Our target is a two-component system response regulator from the Bacteroidota/Chlorobiota group: MPFRKKKVLIIEDEDSVRLVNARAVSFAGFEAITAQSAEEGLALALREPVRLILLDIMMPGKSGFEMLRELHASPATRDIPVVVLSALSSASDQETARLNGASAFLVKPVGVKELQAVLKKHLGASMESDASG

Our starting nanobody, numbered sequentially like the target, is: EVQLQESGGGLVQAGGSLRLSCAASGRTSRIAVTGWFRQAPGKEREFVAEISGSGGSTYYADSVKGRFTISRDNAKNTVYLQMNSLKPEDTAVYYCAAETYGYGDKAYWGQGTQVTVSS

Predicted starting complex, target first:
Amino acid sequence: MPFRKKKVLIIEDEDSVRLVNARAVSFAGFEAITAQSAEEGLALALREPVRLILLDIMMPGKSGFEMLRELHASPATRDIPVVVLSALSSASDQETARLNGASAFLVKPVGVKELQAVLKKHLGASMESDASG
Amino acid sequence: EVQLQESGGGLVQAGGSLRLSCAASGRTSRIAVTGWFRQAPGKEREFVAEISGSGGSTYYADSVKGRFTISRDNAKNTVYLQMNSLKPEDTAVYYCAAETYGYGDKAYWGQGTQVTVSS
């Protein structure tokens, strides 16, 4: 009998991608909460008990790398694992994400099984019975 | 590694109050959530309340809403459970627990403190 379901914050401006990712998170046994902008995402990360962030680096407005840097800089959010999702695949982009505090980098399009594997790696096994402790 | 130590349990009359403390030591900056669980004799351990490590977001079991308040003092690395309007059915061993961020999100547990509410 564990704590409440772990919350995964999805930061993605594109509606259909945001929905698909939210469903994949829910199917993996976690609670999905969503933001469609960097500003909304930062506010949720500070206000909600977020355990992992899925961040689409290619959003309009504030650079996703800038947001990643802000999350890493603040004591309130720096320990939340951030998994970056990006169509960009260069070694330079991946290294930039790592240097700004990303815990993982996934190249879009991201399959549901790949996403679920990364979630389990960073959040651990979900509890399936009352005998957990 | 995180270590948790509960205190503040005891015997109290129905309608009374107690404050439980959960002092954390070790790598406390990694704590994502701290909470209280309780186990009455012959029953399974149940969730009571939780508080996030960052924003102080709280959540309560329905059976304790309005009577119990969870809070945190970050300077002391201590989480409190203020228990008011206690009932005999609140009698249990109360456990503090915490989960940390990162790979394999490890849960840590205290040893428990007995709360007994006499009718």
């Amino acid at each position: 009998m564990p704590f409440r379901k772990k919350k995964v914050l999805i930061i993605e401006d594109e509606d259909s991608v945001r929905l698909v990712n939210a469903r994949a998170v829910s199917f993996a046994g976690f609670e999905a909460i969503t933001a469609q902008s960097a500003e909304e995402g930062l506010a949720l990360a500070l206000r909600e008990p977020v355990r992992l962030i899925l961040l689409d680096i290619m959003m309009p407005g504030k650079s996703g790398f800038e947001m990643l840097r802000e999350l890493h800089a603040s004591p309130a959010t720096r320990d939340i694992p951030v998994v970056v999702l990006s169509a960009l695949s260069s070694a330079s982009d991946q290294e930039t994400a790592r240097l700004n505090g990303a815990s993982a980098f996934l190249v879009k399009p991201v399959g549901v099984k790949e996403l679920q594997a990364v979630l389990k790696k960073h959040l651990g096994a979900s509890m399936e019975s009352d005998a957990s402790g | 590694e995180v270590q948790l130590q509960e205190s503040g349990g005891g015997l109290v009359q129905a309608g009374g109050s107690l404050r439980l403390s959960c002092a954390a030591s070790g790598r406390t900056s990694r704590i994502a959530v701290t909470g209280w669980f309780r186990q009455a004799p012959g029953k399974e351990r149940e969730f009571v309340a939780e508080i996030s490590g960052s924003g102080g977001s709280t959540y309560y079991a329905d059976s304790v809403k309005g009577r119990f308040t969870i809070s945190r003092d970050n300077a002391k690395n201590t989480v409190y459970l203020q228990m008011n309007s206690l009932k005999p059915e609140d009698t249990a061993v109360y456990y503090c627990a915490a989960e940390t961020y990162g790979y394999g999100d490890k849960a840590y547990w205290g040893q428990g403190t007995q709360v007994t509410v006499s009718s």

Every structure and effect we discuss comes from a prediction model, and real binding may differ.

The first trial makes two replacements in CDR3, G104E and D105K. With these included, the binder is predicted to fall far short of its parent, the best design so far. Asp105 forms salt bridges with the target's Lys6 and Arg51. Lysine loses them, plausibly repelled, while Glu104 only grazes the target.

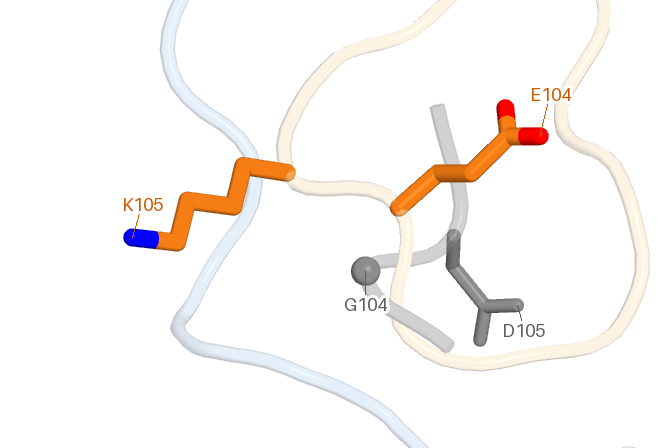
G104E and D105K, with the old binder laid onto the new pose and no target residue near enough to draw; close-ups show old side chains gray, new ones orange and target residues blue. Dashes in these pictures mark polar contacts in a single prediction; the description keeps to bonds found in a majority of the models.

Next come S54V in CDR2 and Y103H in CDR3. Their predicted affinity exceeds the parent's. Ser54 only brushes the target's Ala76, whereas valine packs against its Leu46, a natural hydrophobic partner. His103 trades tyrosine's packing on target Lys121 for a backbone hydrogen bond with His122. Either change might offset the loss of Asp105's salt bridge to Arg51. We carry both forward.

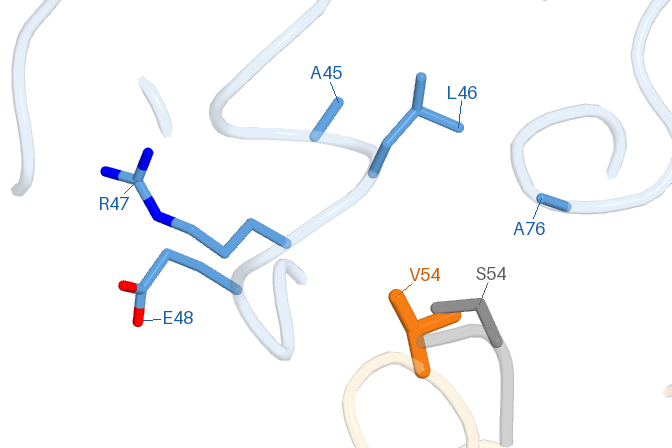
S54V beside target Leu46, Arg47 and Ala76.

Now we pair Y59R in CDR2 with Y101R in CDR3. These replacements sharply reduce predicted affinity. In the parent, Tyr59 lies against the target's Arg4, and Tyr101 against its Arg51, Asp79 and Ile80. The variant cannot be placed reliably, so we cannot tell which arginine is responsible.

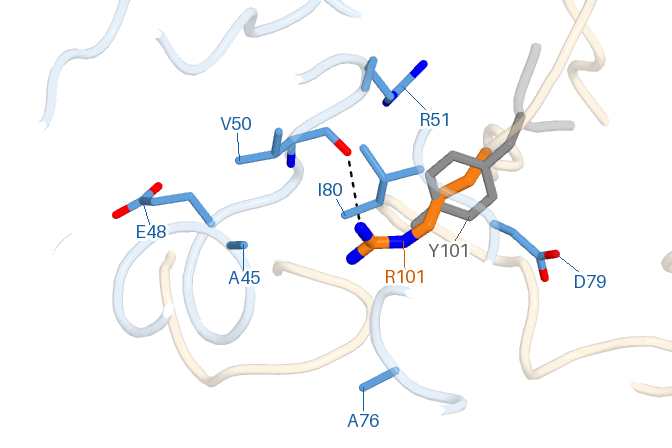
Y101R with target Arg51, Asp79 and Ile80.

If we introduce G104I and D105R, the predicted verdict is weaker binding. Gly104's backbone hydrogen bond to target His122 disappears, and Arg105 finds no steady partner where aspartate rested on Gly124. A branched side chain may disfavor the backbone shape that glycine allows.

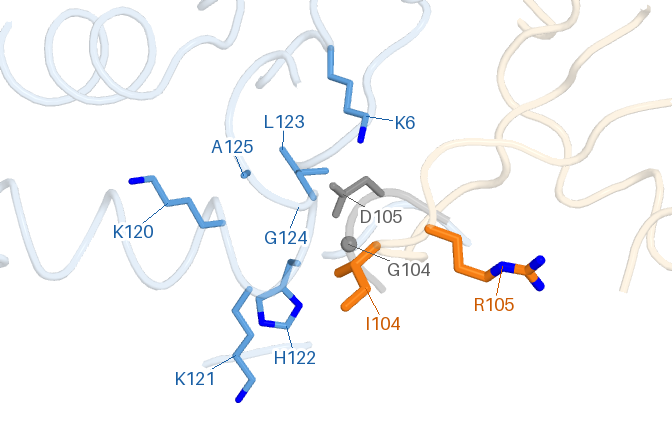
G104I and D105R near target Lys6, His122 and Gly124.

With S29D in CDR1 and S52K in CDR2, the binder is expected to lag far behind the parent. Ser29 skirts the target's Asp79, and Ser52 sits against its Pro49. No dependable pose emerges; charge repulsion at the first site and crowding at the second are both possible.

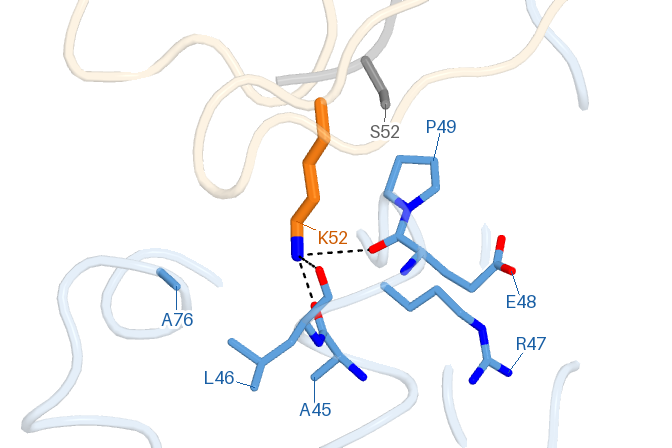
S52K near target Glu48 and Pro49.

The next trial combines Y59W and G102N, whose predicted affinity roughly equals the parent's. Tryptophan packs on target Arg4, as tyrosine does. In CDR3, Asn102 turns glycine's glancing contacts into packing on target Pro81 and a hydrogen bond to His122. More contact brings no clear benefit, and the parent stays.

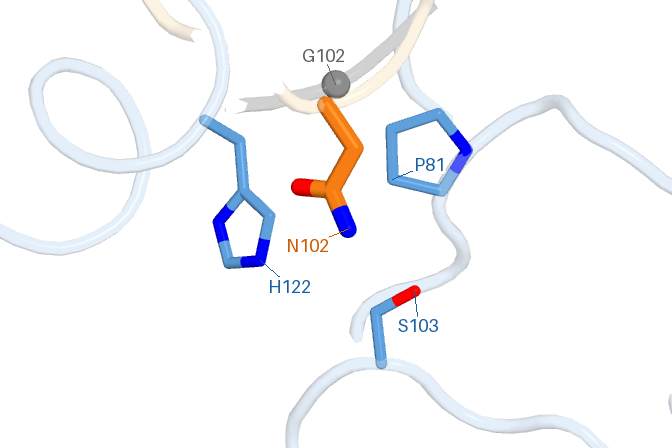
G102N with target Pro81 and His122.

Together, Y101S and D105I greatly lower predicted affinity. Ile105 gains packing on the target's Lys6, Leu123 and Ala125, plus a backbone bond to Ser126. But Ser101 hardly reaches the surface that tyrosine covers, and Val54 leaves target Leu46. Those losses apparently outweigh the gains.

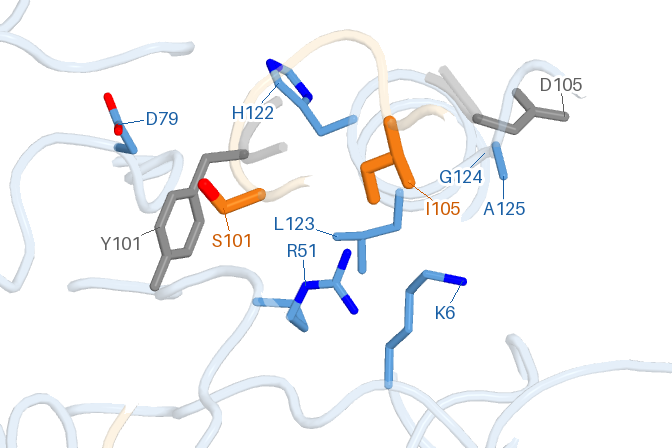
Y101S and D105I among target Lys6, Arg51, Asp79 and Leu123.

If we introduce V33E in CDR1 along with Y59R, the prediction is improved binding. Glu33 keeps valine's packing on target Phe3 and adds a salt bridge to Arg4, which also gains a salt bridge from our Glu50 and hydrogen bonds from our Ser57. Arg59 bonds to the backbone of target Pro2 and lies against Arg4, the nearby acids perhaps easing that repulsion. Both replacements enter the parent.

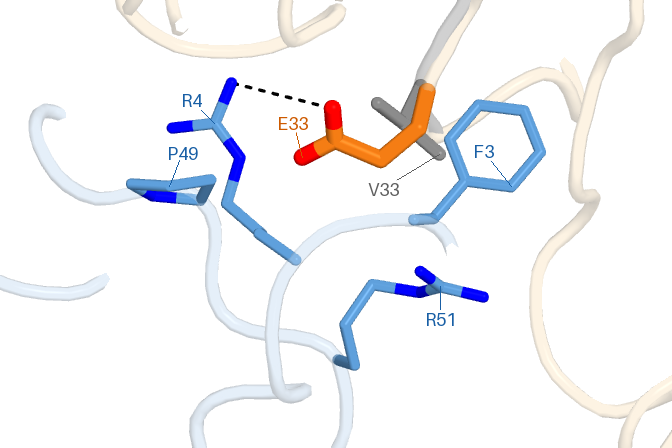
V33E with target Phe3 and Arg4.

With E50P in CDR2 and E99K in CDR3, the binder is predicted to do far worse than this new parent. Both glutamates pack on target Phe3, with Glu50 bridging to Arg4 and Glu99 to Arg51. The variant has no trustworthy pose, consistent with removing acids from a basic patch.

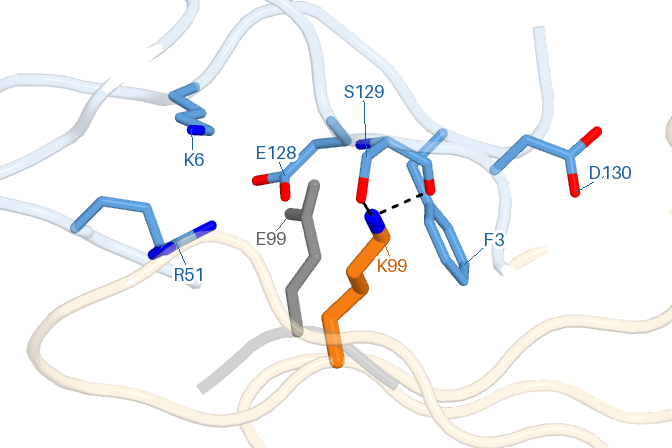
E99K near target Phe3, Lys6 and Arg51.

We turn to R59V and Y101V, whose predicted affinity trails the parent's by a wide margin. Val59 still touches target Arg4 but loses the bond to Pro2. Val101 keeps the target's Asp79 and Ile80 but loses Arg51 and Pro81, suggesting that it is too short. Gly104's backbone bond to target His122 also goes.

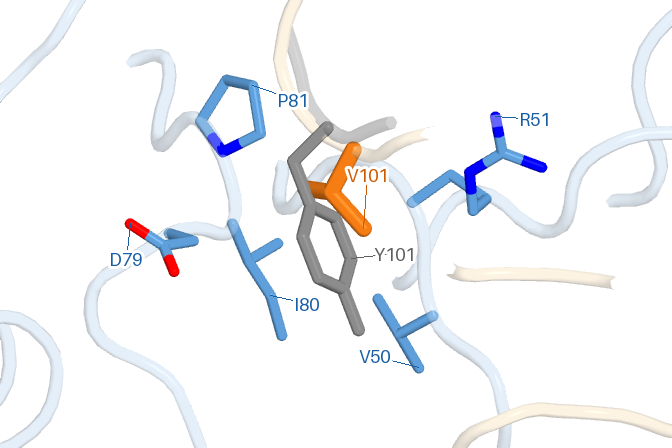
Y101V with target Arg51, Asp79, Ile80 and Pro81.

The CDR3 replacements T100V and D105S enhance predicted affinity. Where threonine scarcely meets target Arg51, Val100 hydrogen-bonds to it through the backbone. Ser105 swaps aspartate's contact with Gly124 for packing on the target's Lys6 and Leu123, and hydrogen bonds to Arg51 and the Leu123 backbone. Our Glu99 gains a salt bridge to Lys6, and Gly104 a backbone bond to Lys121, although our Arg30 loses its bridge to Asp79. A small polar residue may let the loop settle closer. We keep both.

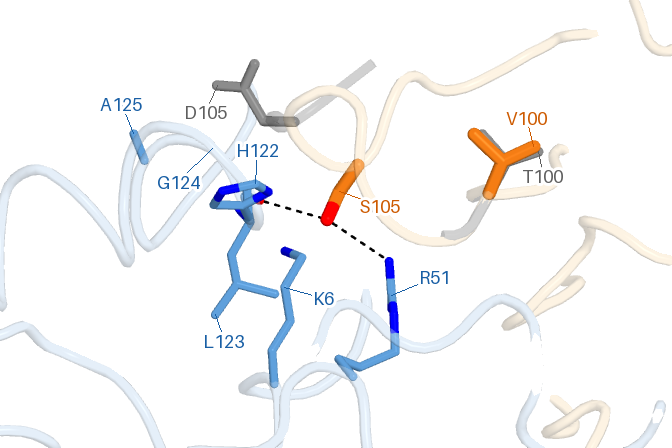
T100V and D105S with target Lys6, Arg51 and Leu123.

If E33K and S105W are introduced, we expect severely impaired binding. Lysine reverses the charge facing target Arg4, and tryptophan replaces serine's hydrogen-bonding hydroxyl with a bulky ring. Either could explain why no convincing complex forms.

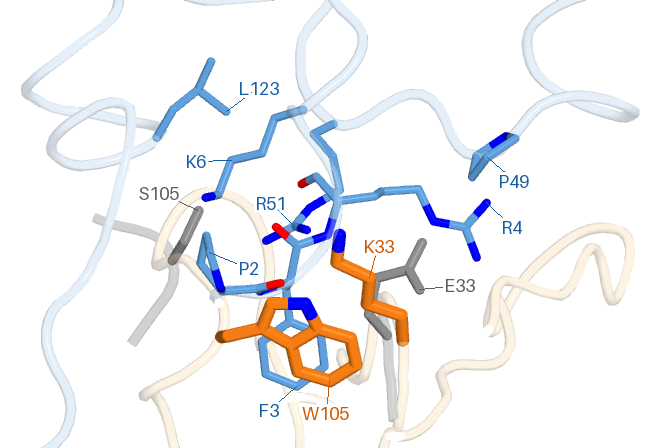
E33K and S105W laid onto the parent's pose, near target Arg4, Lys6 and Leu123.

Carrying Y101G and G102A, the binder is predicted to underperform the parent badly. Glycine removes the ring that covers the target's Arg51, Asp79 and Ile80, while alanine adds a methyl near its Pro81 and His122. The pose is uncertain, but the missing ring seems the likelier cause.

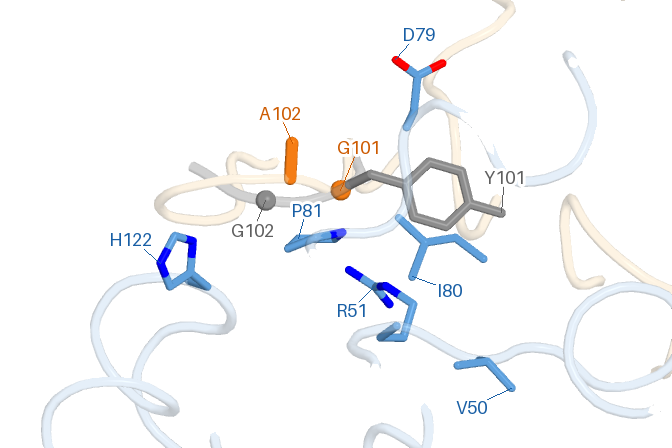
Y101G and G102A laid onto the parent's pose, near target Arg51, Ile80 and His122.

For E33K with G104H, predicted affinity lies far below the parent's. Again the acid facing target Arg4 is gone, and histidine replaces the glycine whose backbone pairs with the target's Lys121 and His122. Without a reliable pose, we cannot separate the two effects.

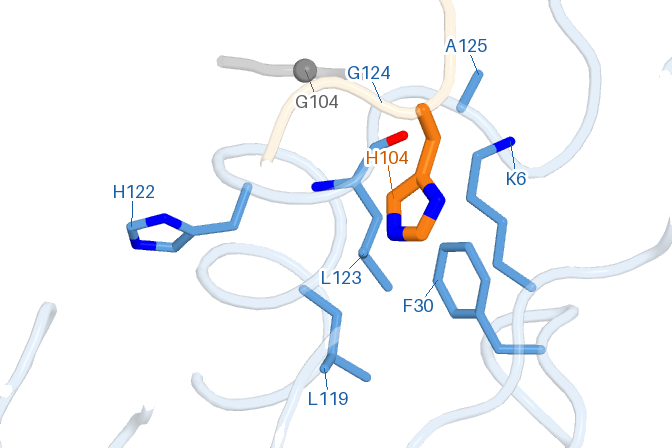
G104H laid onto the parent's pose, near target His122, Leu123 and Gly124.

The pair E33G and R59E strongly reduces modelled affinity. Gly33 forfeits the salt bridge to target Arg4 and barely reaches Phe3. Glu59 might seem a good partner for Arg4, yet it only grazes that residue and loses the bond to Pro2. Complementary charge seems to help only when well positioned.

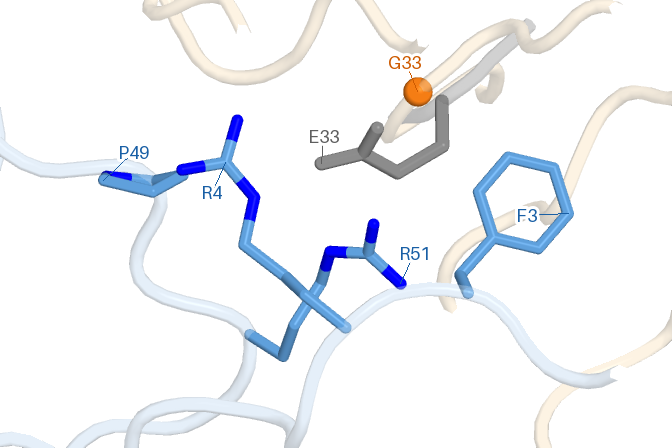
E33G with target Phe3 and Arg4.

If we make R59Y and G104K, the forecast is much weaker binding. Arg59's bond to target Pro2 and Gly104's backbone pairing are both at stake, and no firm pose results. Earlier parents accommodate Tyr59, so suspicion falls more on the lysine, placed beside the target's Lys121.

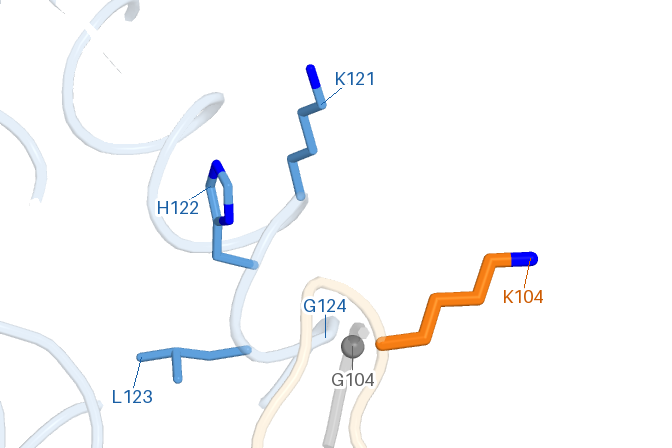
G104K near target Lys121 and His122.

With G35R in CDR1 and H103L, the binder is expected to fall well behind the parent, by a large margin. Gly35 only skims target Phe3, and His103 the target's Lys121 and His122. Such light contacts explain little, and the variant's placement is unresolved, though arginine may simply lack room.

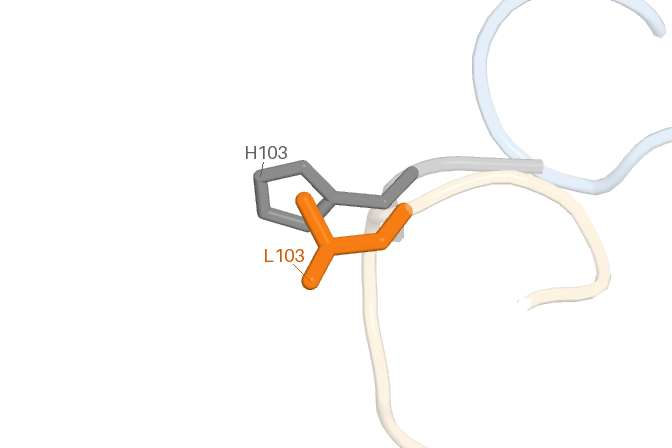
H103L, with no target residue near enough to draw.

Now take G35N and S52T, whose predicted affinity is far lower than the parent's. Asn35 packs on target Phe3 more than glycine does, and Thr52 keeps serine's contact with Pro49. However, our Glu33 abandons the target's Phe3 and Arg4 for a salt bridge with Arg51. Added bulk may have displaced a valuable neighbor.

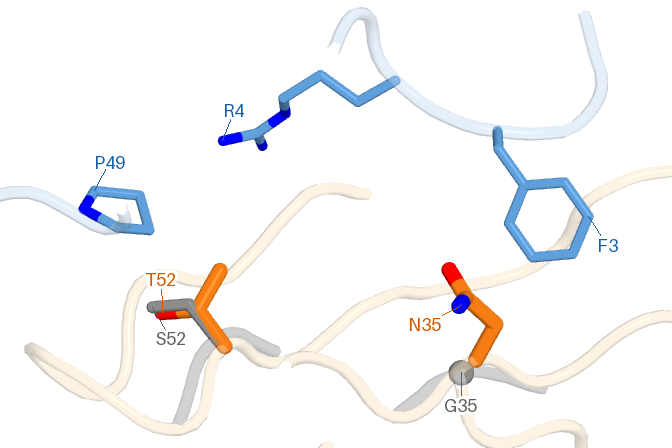
G35N and S52T with target Phe3, Arg4 and Pro49.

The best design overall carries V33E, S54V, Y59R, T100V, Y103H and D105S. It is predicted to bind far better than the start, with a confidently modelled interface: EVQLQESGGGLVQAGGSLRLSCAASGRTSRIAETGWFRQAPGKEREFVAEISGVGGSTRYADSVKGRFTISRDNAKNTVYLQMNSLKPEDTAVYYCAAEVYGHGSKAYWGQGTQVTVSS

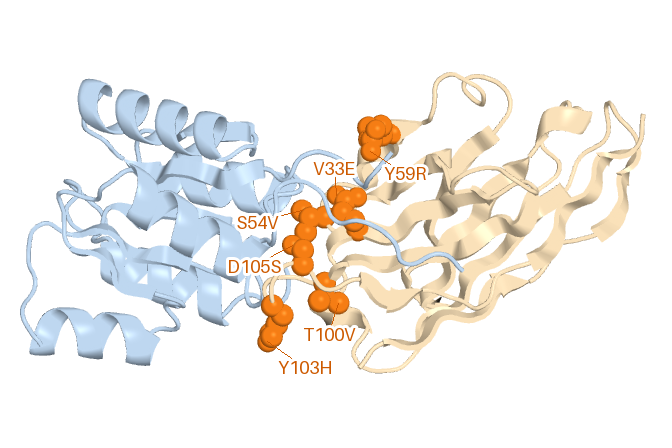
The final complex, with the target pale blue, the binder pale orange and changed side chains as orange spheres.

So what does this target want? Our replacements come in pairs, so individual roles remain inferences. The predictions favor acids at binder positions 33, 50 and 99, facing the target's Arg4, Lys6 and Arg51, with Phe37 and Ala97 helping to enclose its Phe3. In CDR2, they favor a small Ser52 against target Pro49, a hydrophobic Val54 against Leu46, and Arg59, alongside Glu33, reaching the Pro2 backbone.

In CDR3, they favor Tyr101's broad ring across the target's Arg51, Asp79 and Ile80, Val100's backbone bond to Arg51, and Gly104's backbone pairing with Lys121 and His122, followed by a small polar Ser105. They argue against positive charge at binder positions 33, 99 and 105, against shrinking Tyr101, and against adding bulk at 35, 52 or 104.